# Fitting a minibinder to an acidic face of a PIN family toxin

This site poses a problem of charge and shape. It is mostly helical and crowded with carboxylates and amides, with only scattered hydrophobic side chains. A binder must compensate the polar groups it buries while finding enough nonpolar surface to hold.

The target is the PIN family toxin component of a toxin-antitoxin system from a Chloroflexota bacterium: MQIVLDTNVLISFLLSHGETISRILDAWAQDRFTLCLSPQILSEIRRVLEYPHLKSRIKPEEAQALLDNLSSDALLIEGTVTATGTTADPKDDIFIACALEAKADIIVSGDPHLVKIEHYGAVRIVTPAQFVEILRESQN

The starting design is a 90-residue minibinder: DREMIGVRAFGNGTFIKLYKFKDSPSYEVVFSVPDVDLFEKVKAAAEDYIKKGEEVSISGLRVDVKLSKEEAIELFNKLVKFVDEYLASQ

Predicted starting complex, target first:
Amino acid sequence: MQIVLDTNVLISFLLSHGETISRILDAWAQDRFTLCLSPQILSEIRRVLEYPHLKSRIKPEEAQALLDNLSSDALLIEGTVTATGTTADPKDDIFIACALEAKADIIVSGDPHLVKIEHYGAVRIVTPAQFVEILRESQN
Amino acid sequence: DREMIGVRAFGNGTFIKLYKFKDSPSYEVVFSVPDVDLFEKVKAAAEDYIKKGEEVSISGLRVDVKLSKEEAIELFNKLVKFVDEYLASQ
């Protein structure tokens, strides 16, 4: 099962270590799914981490550990597919583009505007809570 | 080209992994500890194995170390026990 995570899901982990997001990252460490990543998503994560408001609330060593684990353990696609103009927010286009290139099964996002699409072709778009439920059901 | 054959995730971003390689007799231990103080303790507990490593990568709060099968399994079990005991004492 191949998954794309919205940048905001990863940032929320660094801010709060919330139970839902922590379960998703633990499942990733346990190889229960493949996390797909593109150069564009990685650049977005690095850019958002430099925001002064977030920088003051996130321990630099935790942010660096996340980036190192993404670089080492995620499935890095080349980033040659574009999806410019497929959503109202250009930031969301990068997740669609990554999912199409990787042939991902699911995009996990907390953004209501992205989640309300429900499906983009064969790609499902779900909340973190919905994804935890999918993980529980797929334990066979 | 590697297969994960052991893992412990601790629910706080800390994990320890054991890999086997398809085309090599080598194994690999990976640990990531997003807490500087605990990371230094875990790295110190792994010091003798890191020195023996066939190939070692230390980047931020992550260590990847290639070892023989016996040493990799030994280190994996040692570090899992170490972190379990540390967290139980908190």

All structures and binding effects here are computed, not measured, and may be mistaken. Each step mutates the reference, the best design so far.

## Step 1

The p.Ala9Val and p.Gly60Ala variant is predicted to associate with the target more readily than the reference. On the binder's first strand, Val9 keeps alanine's contact with target Asp26 and also reaches Gln30. Loop residue Gly60 only grazes target Asp68, whereas Ala60 forms a backbone hydrogen bond to it and rests against Gln64 and Ala65. Either small addition of nonpolar bulk may improve the fit, and both are kept.

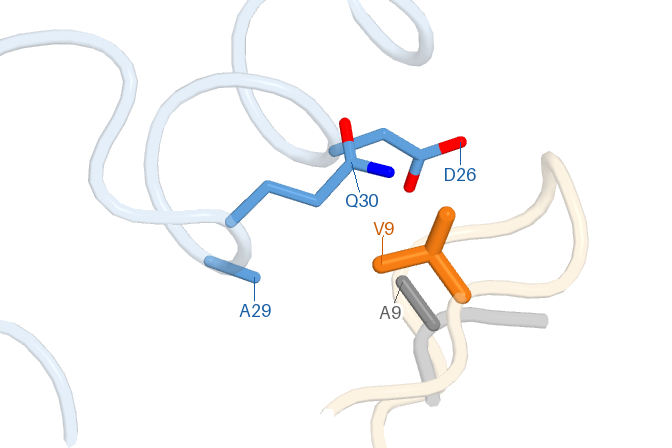
Close-up of p.Ala9Val by target Asp26, Ala29 and Gln30, with the old side chain gray, the new one orange and target residues blue. Here and below, any dashes link polar atoms that lie close in one sampled model; the text counts only contacts that most of the models share.

## Step 2

Carrying p.Met4Gln, the binder forms a predicted interaction about as strong as the reference's. Met4, on the first strand, lies against target Gln30 and Asp31; glutamine instead hydrogen-bonds to Asp31 and the Ala29 backbone. The new bonds plausibly just offset lost packing and desolvation. Met4 stays.

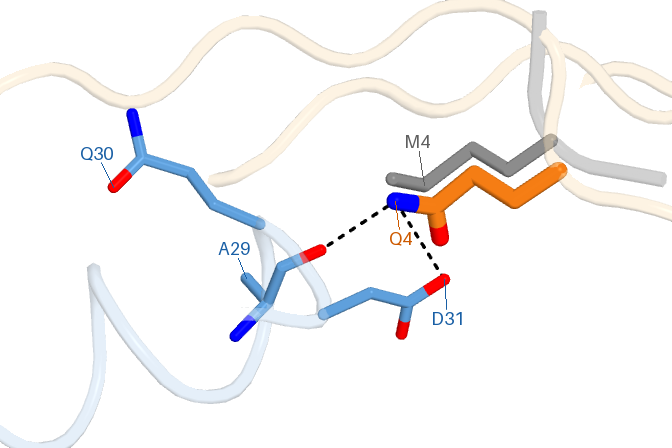
Position 4 with p.Met4Gln, beside target Ala29, Gln30 and Asp31.

## Step 3

For p.Val7Ile with p.Arg62His, the computed call on binding is strongly unfavorable. In the reference, Val7 touches target Gln30, while Arg62, on the fifth strand, hydrogen-bonds to target Asn69 and forms a salt bridge with Asp73. The variant has no reliable modelled pose. Histidine, shorter and mostly neutral, is a poor substitute for arginine, though isoleucine may share the blame.

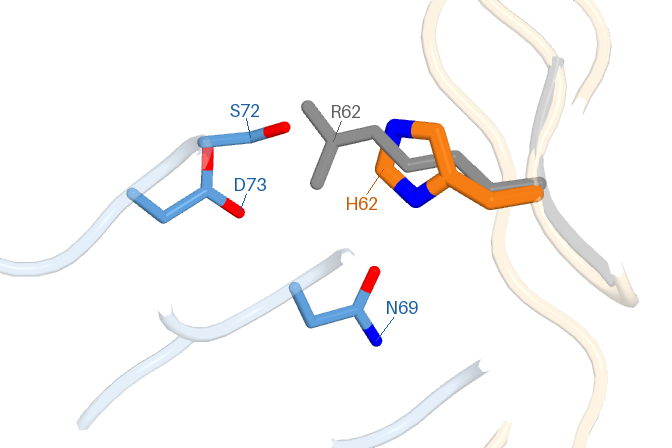
The p.Arg62His side chain overlaid on the reference pose near target Asn69, Ser72 and Asp73.

## Step 4

Together, p.Lys17Phe and p.Asp35His appear highly detrimental to predicted binding. Lys17, on the second strand, lies across target Ala29 and pairs with Asp73; loop residue Asp35 just brushes target Glu62. Again the model cannot place the binder with confidence. Losing lysine's charge is a plausible cause, although neither mutation is tested alone.

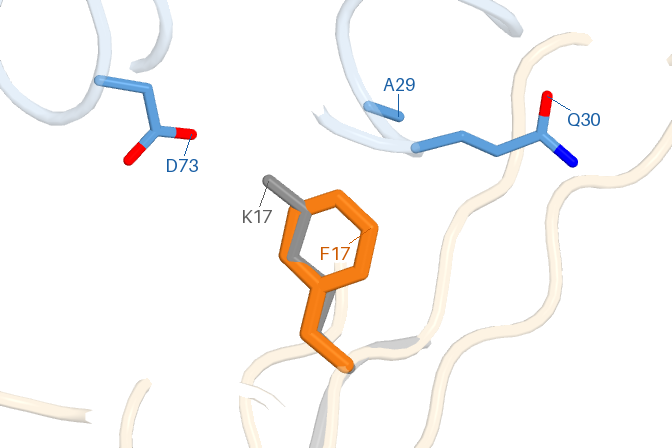
The p.Lys17Phe side chain overlaid on the reference pose near target Ala29, Gln30 and Asp73.

## Step 5

The p.Pro34Arg and p.Arg62Gln variant is expected to show weaker binding than the reference. Loop residue Pro34 hardly meets the target, whereas Arg34 contacts Phe13 and pairs with Glu62. Gln62, however, loses the Asp73 salt bridge and only skims target Asn69, which also loses binder Phe15 and Ser32. These losses seem to outweigh the gains.

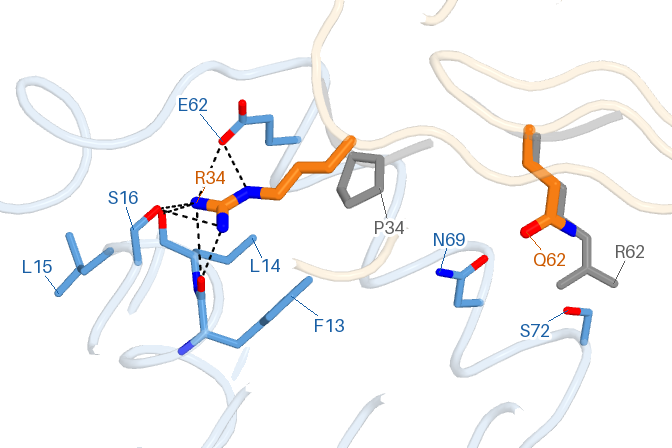
The p.Pro34Arg and p.Arg62Gln mutations with target Phe13, Leu14, Leu15, Ser16, Glu62, Asn69 and Ser72.

## Step 6

Given p.Val36Asp, the binder is predicted to bind worse. Val36, on its first helix, sits against target Glu61. Aspartate puts a like charge beside that glutamate, so repulsion is the likely cost. Binder Gly11 also loses its backbone hydrogen bond to target Asp26.

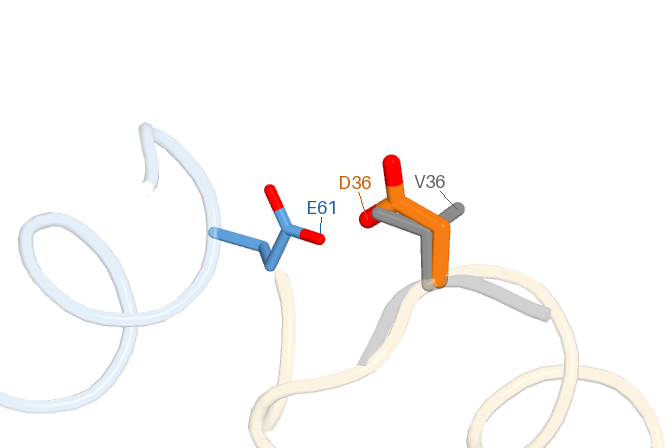
The p.Val36Asp site beside target Glu61, with the old binder overlaid on the new pose.

## Step 7

With p.Met4Leu and p.Gly11Pro, the binder is modelled to associate more readily than the reference. Leu4 retains methionine's contacts with target Gln30 and Asp31, while Pro11, on the same strand, gives up the hydrogen bond to Asp26. Binder Lys17 gains bonds to target Asp31 and the Ala29 backbone, though some packing elsewhere lapses. Less flexible residues may steady the strand, but the credit cannot be divided. Both carry forward.

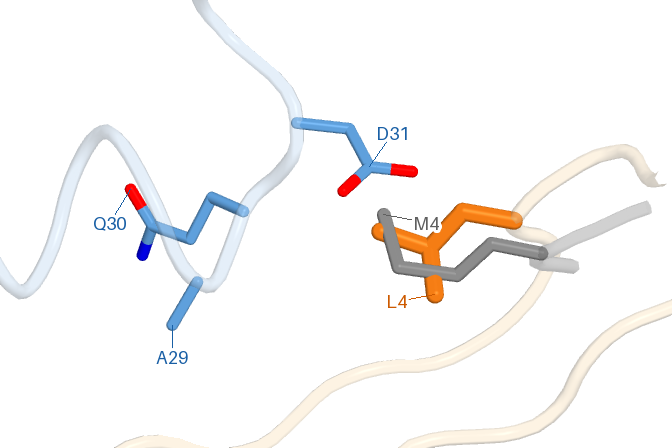
Position 4 with p.Met4Leu, beside target Ala29, Gln30 and Asp31.

## Step 8

Carrying p.Leu4Glu and p.Arg62Lys, the binder has a far weaker predicted interaction than the reference, and no dependable pose. Glutamate would bring negative charge toward target Asp31. Lysine keeps the positive charge but may not reproduce arginine's bonding to target Asn69 and Asp73, or its packing against Asp68 and Ser72. Either change could be responsible.

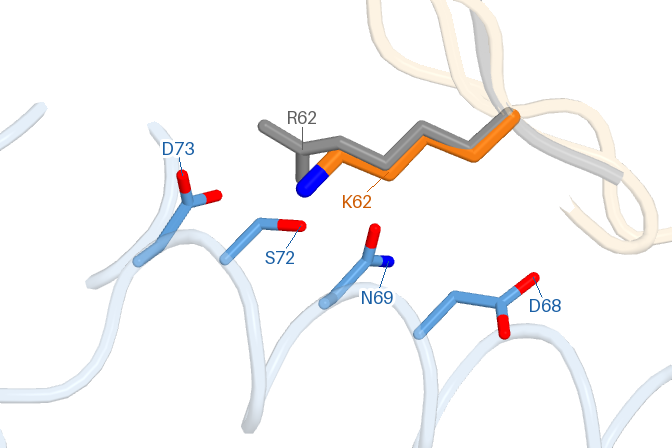
The p.Arg62Lys side chain overlaid on the reference pose near target Asp68, Asn69, Ser72 and Asp73.

## Step 9

Evaluated together, p.Pro11Gly and p.Ala46Val receive an unfavorable binding prediction. Gly11 recovers its hydrogen bond to target Asp26, but binder Lys17 loses target Asp31 and binder Pro34 loses Glu62. Helix position 46 makes no lasting target contact with either residue. The result fits a benefit from proline, although valine, which suits helices less than alanine, could also explain it.

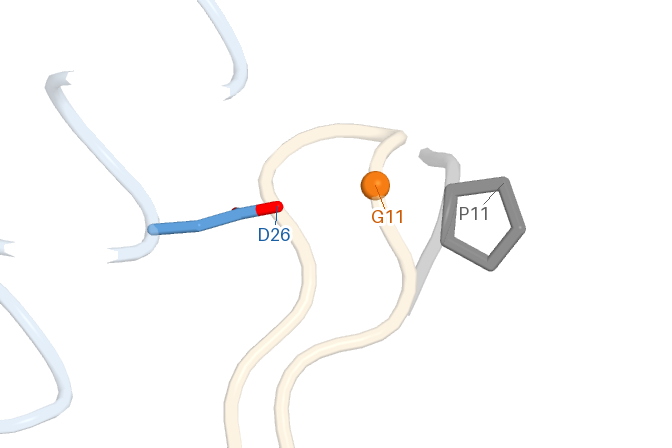
Position 11 with p.Pro11Gly, near target Asp26.

## Step 10

The p.Tyr19Asn mutation appears inconsequential for predicted binding. On the second strand, Tyr19 only grazes target Asp31, and asparagine makes no persistent contact. Salt bridges from binder Arg2 to target Asp73 and from Lys17 to Asp31 disappear, suggesting that both are dispensable. The reference stands.

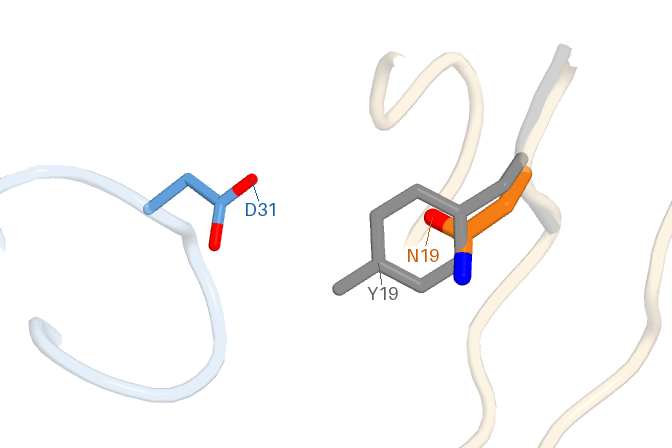
Position 19 with p.Tyr19Asn, near target Asp31.

## Step 11

The p.Tyr19Lys and p.Ser59His variant is expected to bind on par with the reference. Lys19 forms a salt bridge with target Asp73 while binder Arg2 loses its own, perhaps an even exchange. On the fourth strand, His59 leans on target Asp68 as serine does. Neither mutation is kept.

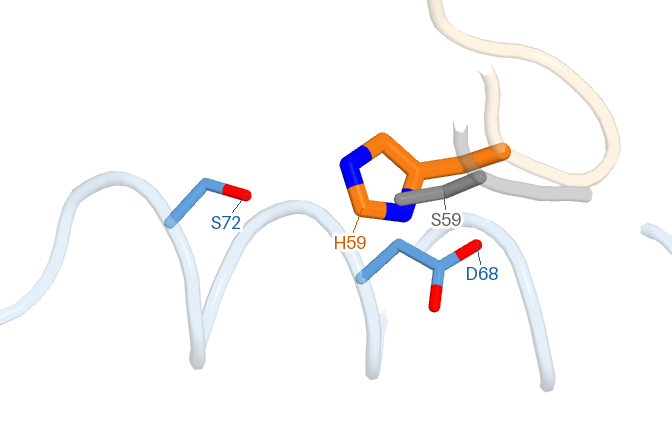
Position 59 with p.Ser59His, beside target Asp68 and Ser72.

## Step 12

If given p.Ser32Asp and p.Leu61Ile, the binder is predicted to bind far worse. In the reference, third-strand Ser32 hydrogen-bonds to target Asn69, and loop residue Leu61 contacts target Glu61, Ala65 and, through its backbone, Asp68. The variant docks differently, with Asp32 pairing with target Arg57 and Ile61 grazing it. Added negative charge or altered branching may disfavor the original pose.

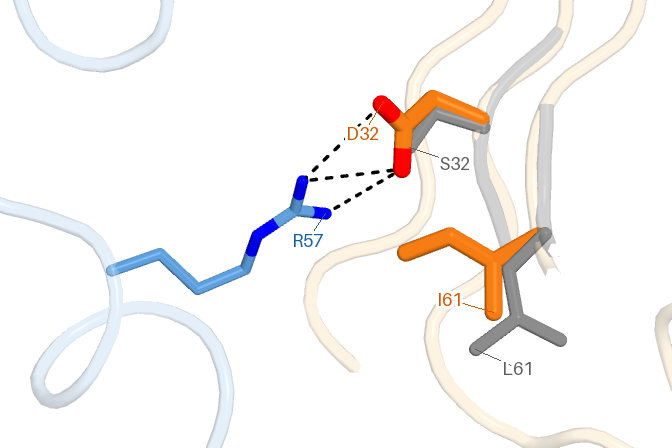
The p.Leu61Ile and p.Ser32Asp mutations with target Arg57, the old binder overlaid on the new pose.

## Step 13

The p.Arg2Lys and p.Lys17Trp variant is predicted to associate much less readily than the reference, and no trustworthy pose emerges. Both original residues pair with target Asp73, and Lys17 also engages Ala29 and Asp31. Since the Arg2 bridge seems dispensable, the bulky, uncharged tryptophan is the likelier cause, echoing step 4.

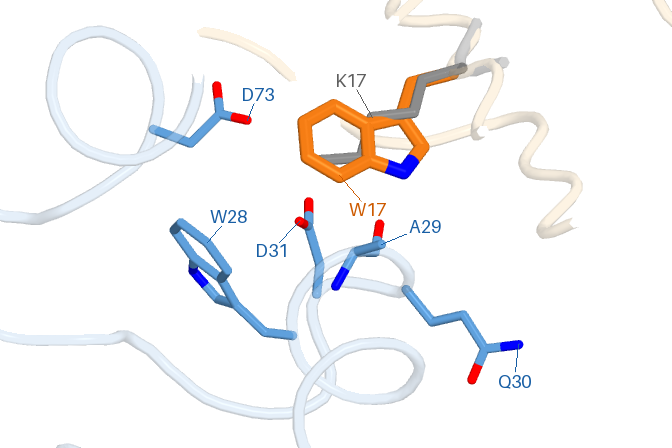
The p.Lys17Trp side chain overlaid on the reference pose near target Trp28, Ala29, Gln30, Asp31 and Asp73.

## Step 14

Carrying p.Leu4Lys and p.Val7Ser, the binder forms a much weaker modelled interaction than the reference. Lys4 bonds to target Asp31 and the Gln30 backbone, but Ser7 loses valine's contact with Gln30. Binder Val9, Phe15 and Lys17 lose target Asp26, Ala29 and Asp73, respectively, and binder Asp35 nears the like-charged Glu61. The new salt bridge seems unable to compensate for this loosening.

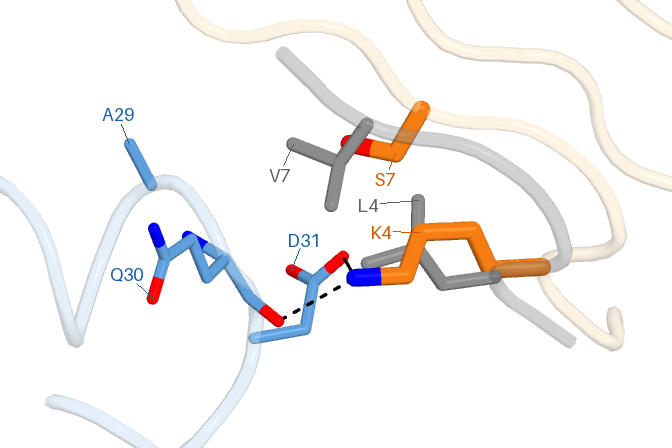
The p.Leu4Lys and p.Val7Ser mutations beside target Ala29, Gln30 and Asp31.

## Step 15

For p.Pro34Phe, the computed call on binding is favorable. Proline rests only against target Glu62, whereas phenylalanine also reaches Phe13, Ala65 and Leu66. Burying this hydrophobic patch probably outweighs losses elsewhere, including the bridge from binder Lys17 to target Asp31. The variant becomes the reference.

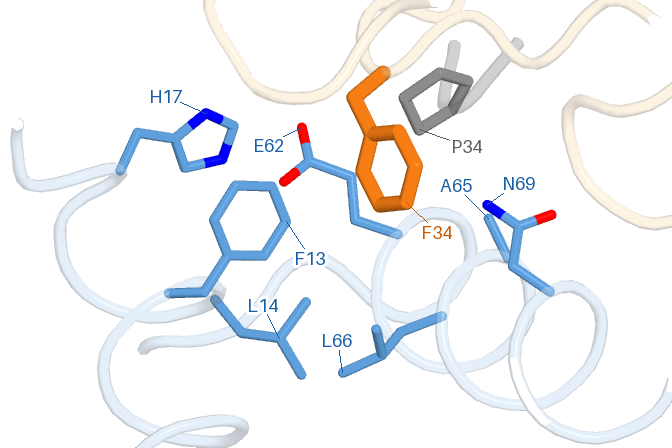
The p.Pro34Phe site among target Phe13, Leu14, His17, Glu62, Ala65, Leu66 and Asn69.

## Step 16

Together, p.Leu4Phe and p.Phe34Met appear severely detrimental to predicted binding. Phe4 keeps leucine's contacts with target Gln30 and Asp31, while Met34 retains Glu62 and Ala65 but loses Phe13 and Leu66. Poorer coverage of the patch is the visible difference, though Phe4 may contribute.

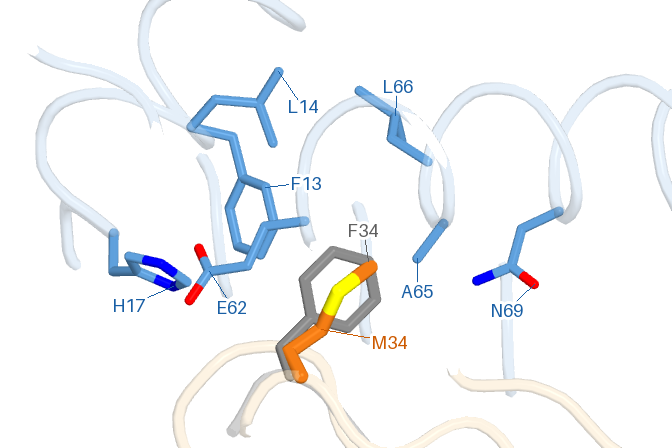
The p.Phe34Met site among target Phe13, Leu14, His17, Glu62, Ala65, Leu66 and Asn69.

## What the target wants

The best design comes from step 15 and carries p.Met4Leu, p.Ala9Val, p.Gly11Pro, p.Pro34Phe and p.Gly60Ala. Its interface is confidently modelled, and its predicted binding is far better than the starting design's.

Its sequence is: DRELIGVRVFPNGTFIKLYKFKDSPSYEVVFSVFDVDLFEKVKAAAEDYIKKGEEVSISALRVDVKLSKEEAIELFNKLVKFVDEYLASQ

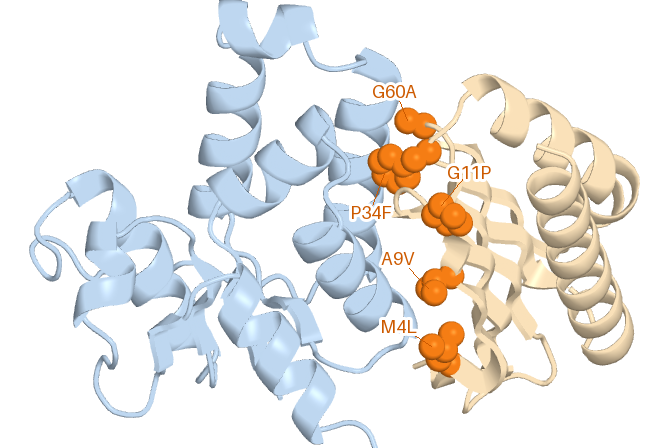
The whole final complex, with the target pale blue, the binder pale orange and side chains that differ from the start as orange spheres.

The predictions favor an aromatic ring at binder position 34, covering target Phe13, Ala65 and Leu66. They favor modest aliphatic side chains at binder positions 4, 7 and 9 along target Asp26, Gln30 and Asp31, and at 36, 60 and 61 along the helix bearing target Glu61 and Ala65. Binder Pro11 may help without a steady contact.

They also favor keeping binder Lys17 and Arg62 on target Asp73, with Ser32 and Arg62 hydrogen-bonding to target Asn69. Every variant replacing one of these three fares worse, though always alongside a second mutation. Binder positions 19 and 59 look tolerant. The models argue against acidic side chains facing target carboxylates, most clearly at binder position 36, and against sacrificing established contacts for a new salt bridge.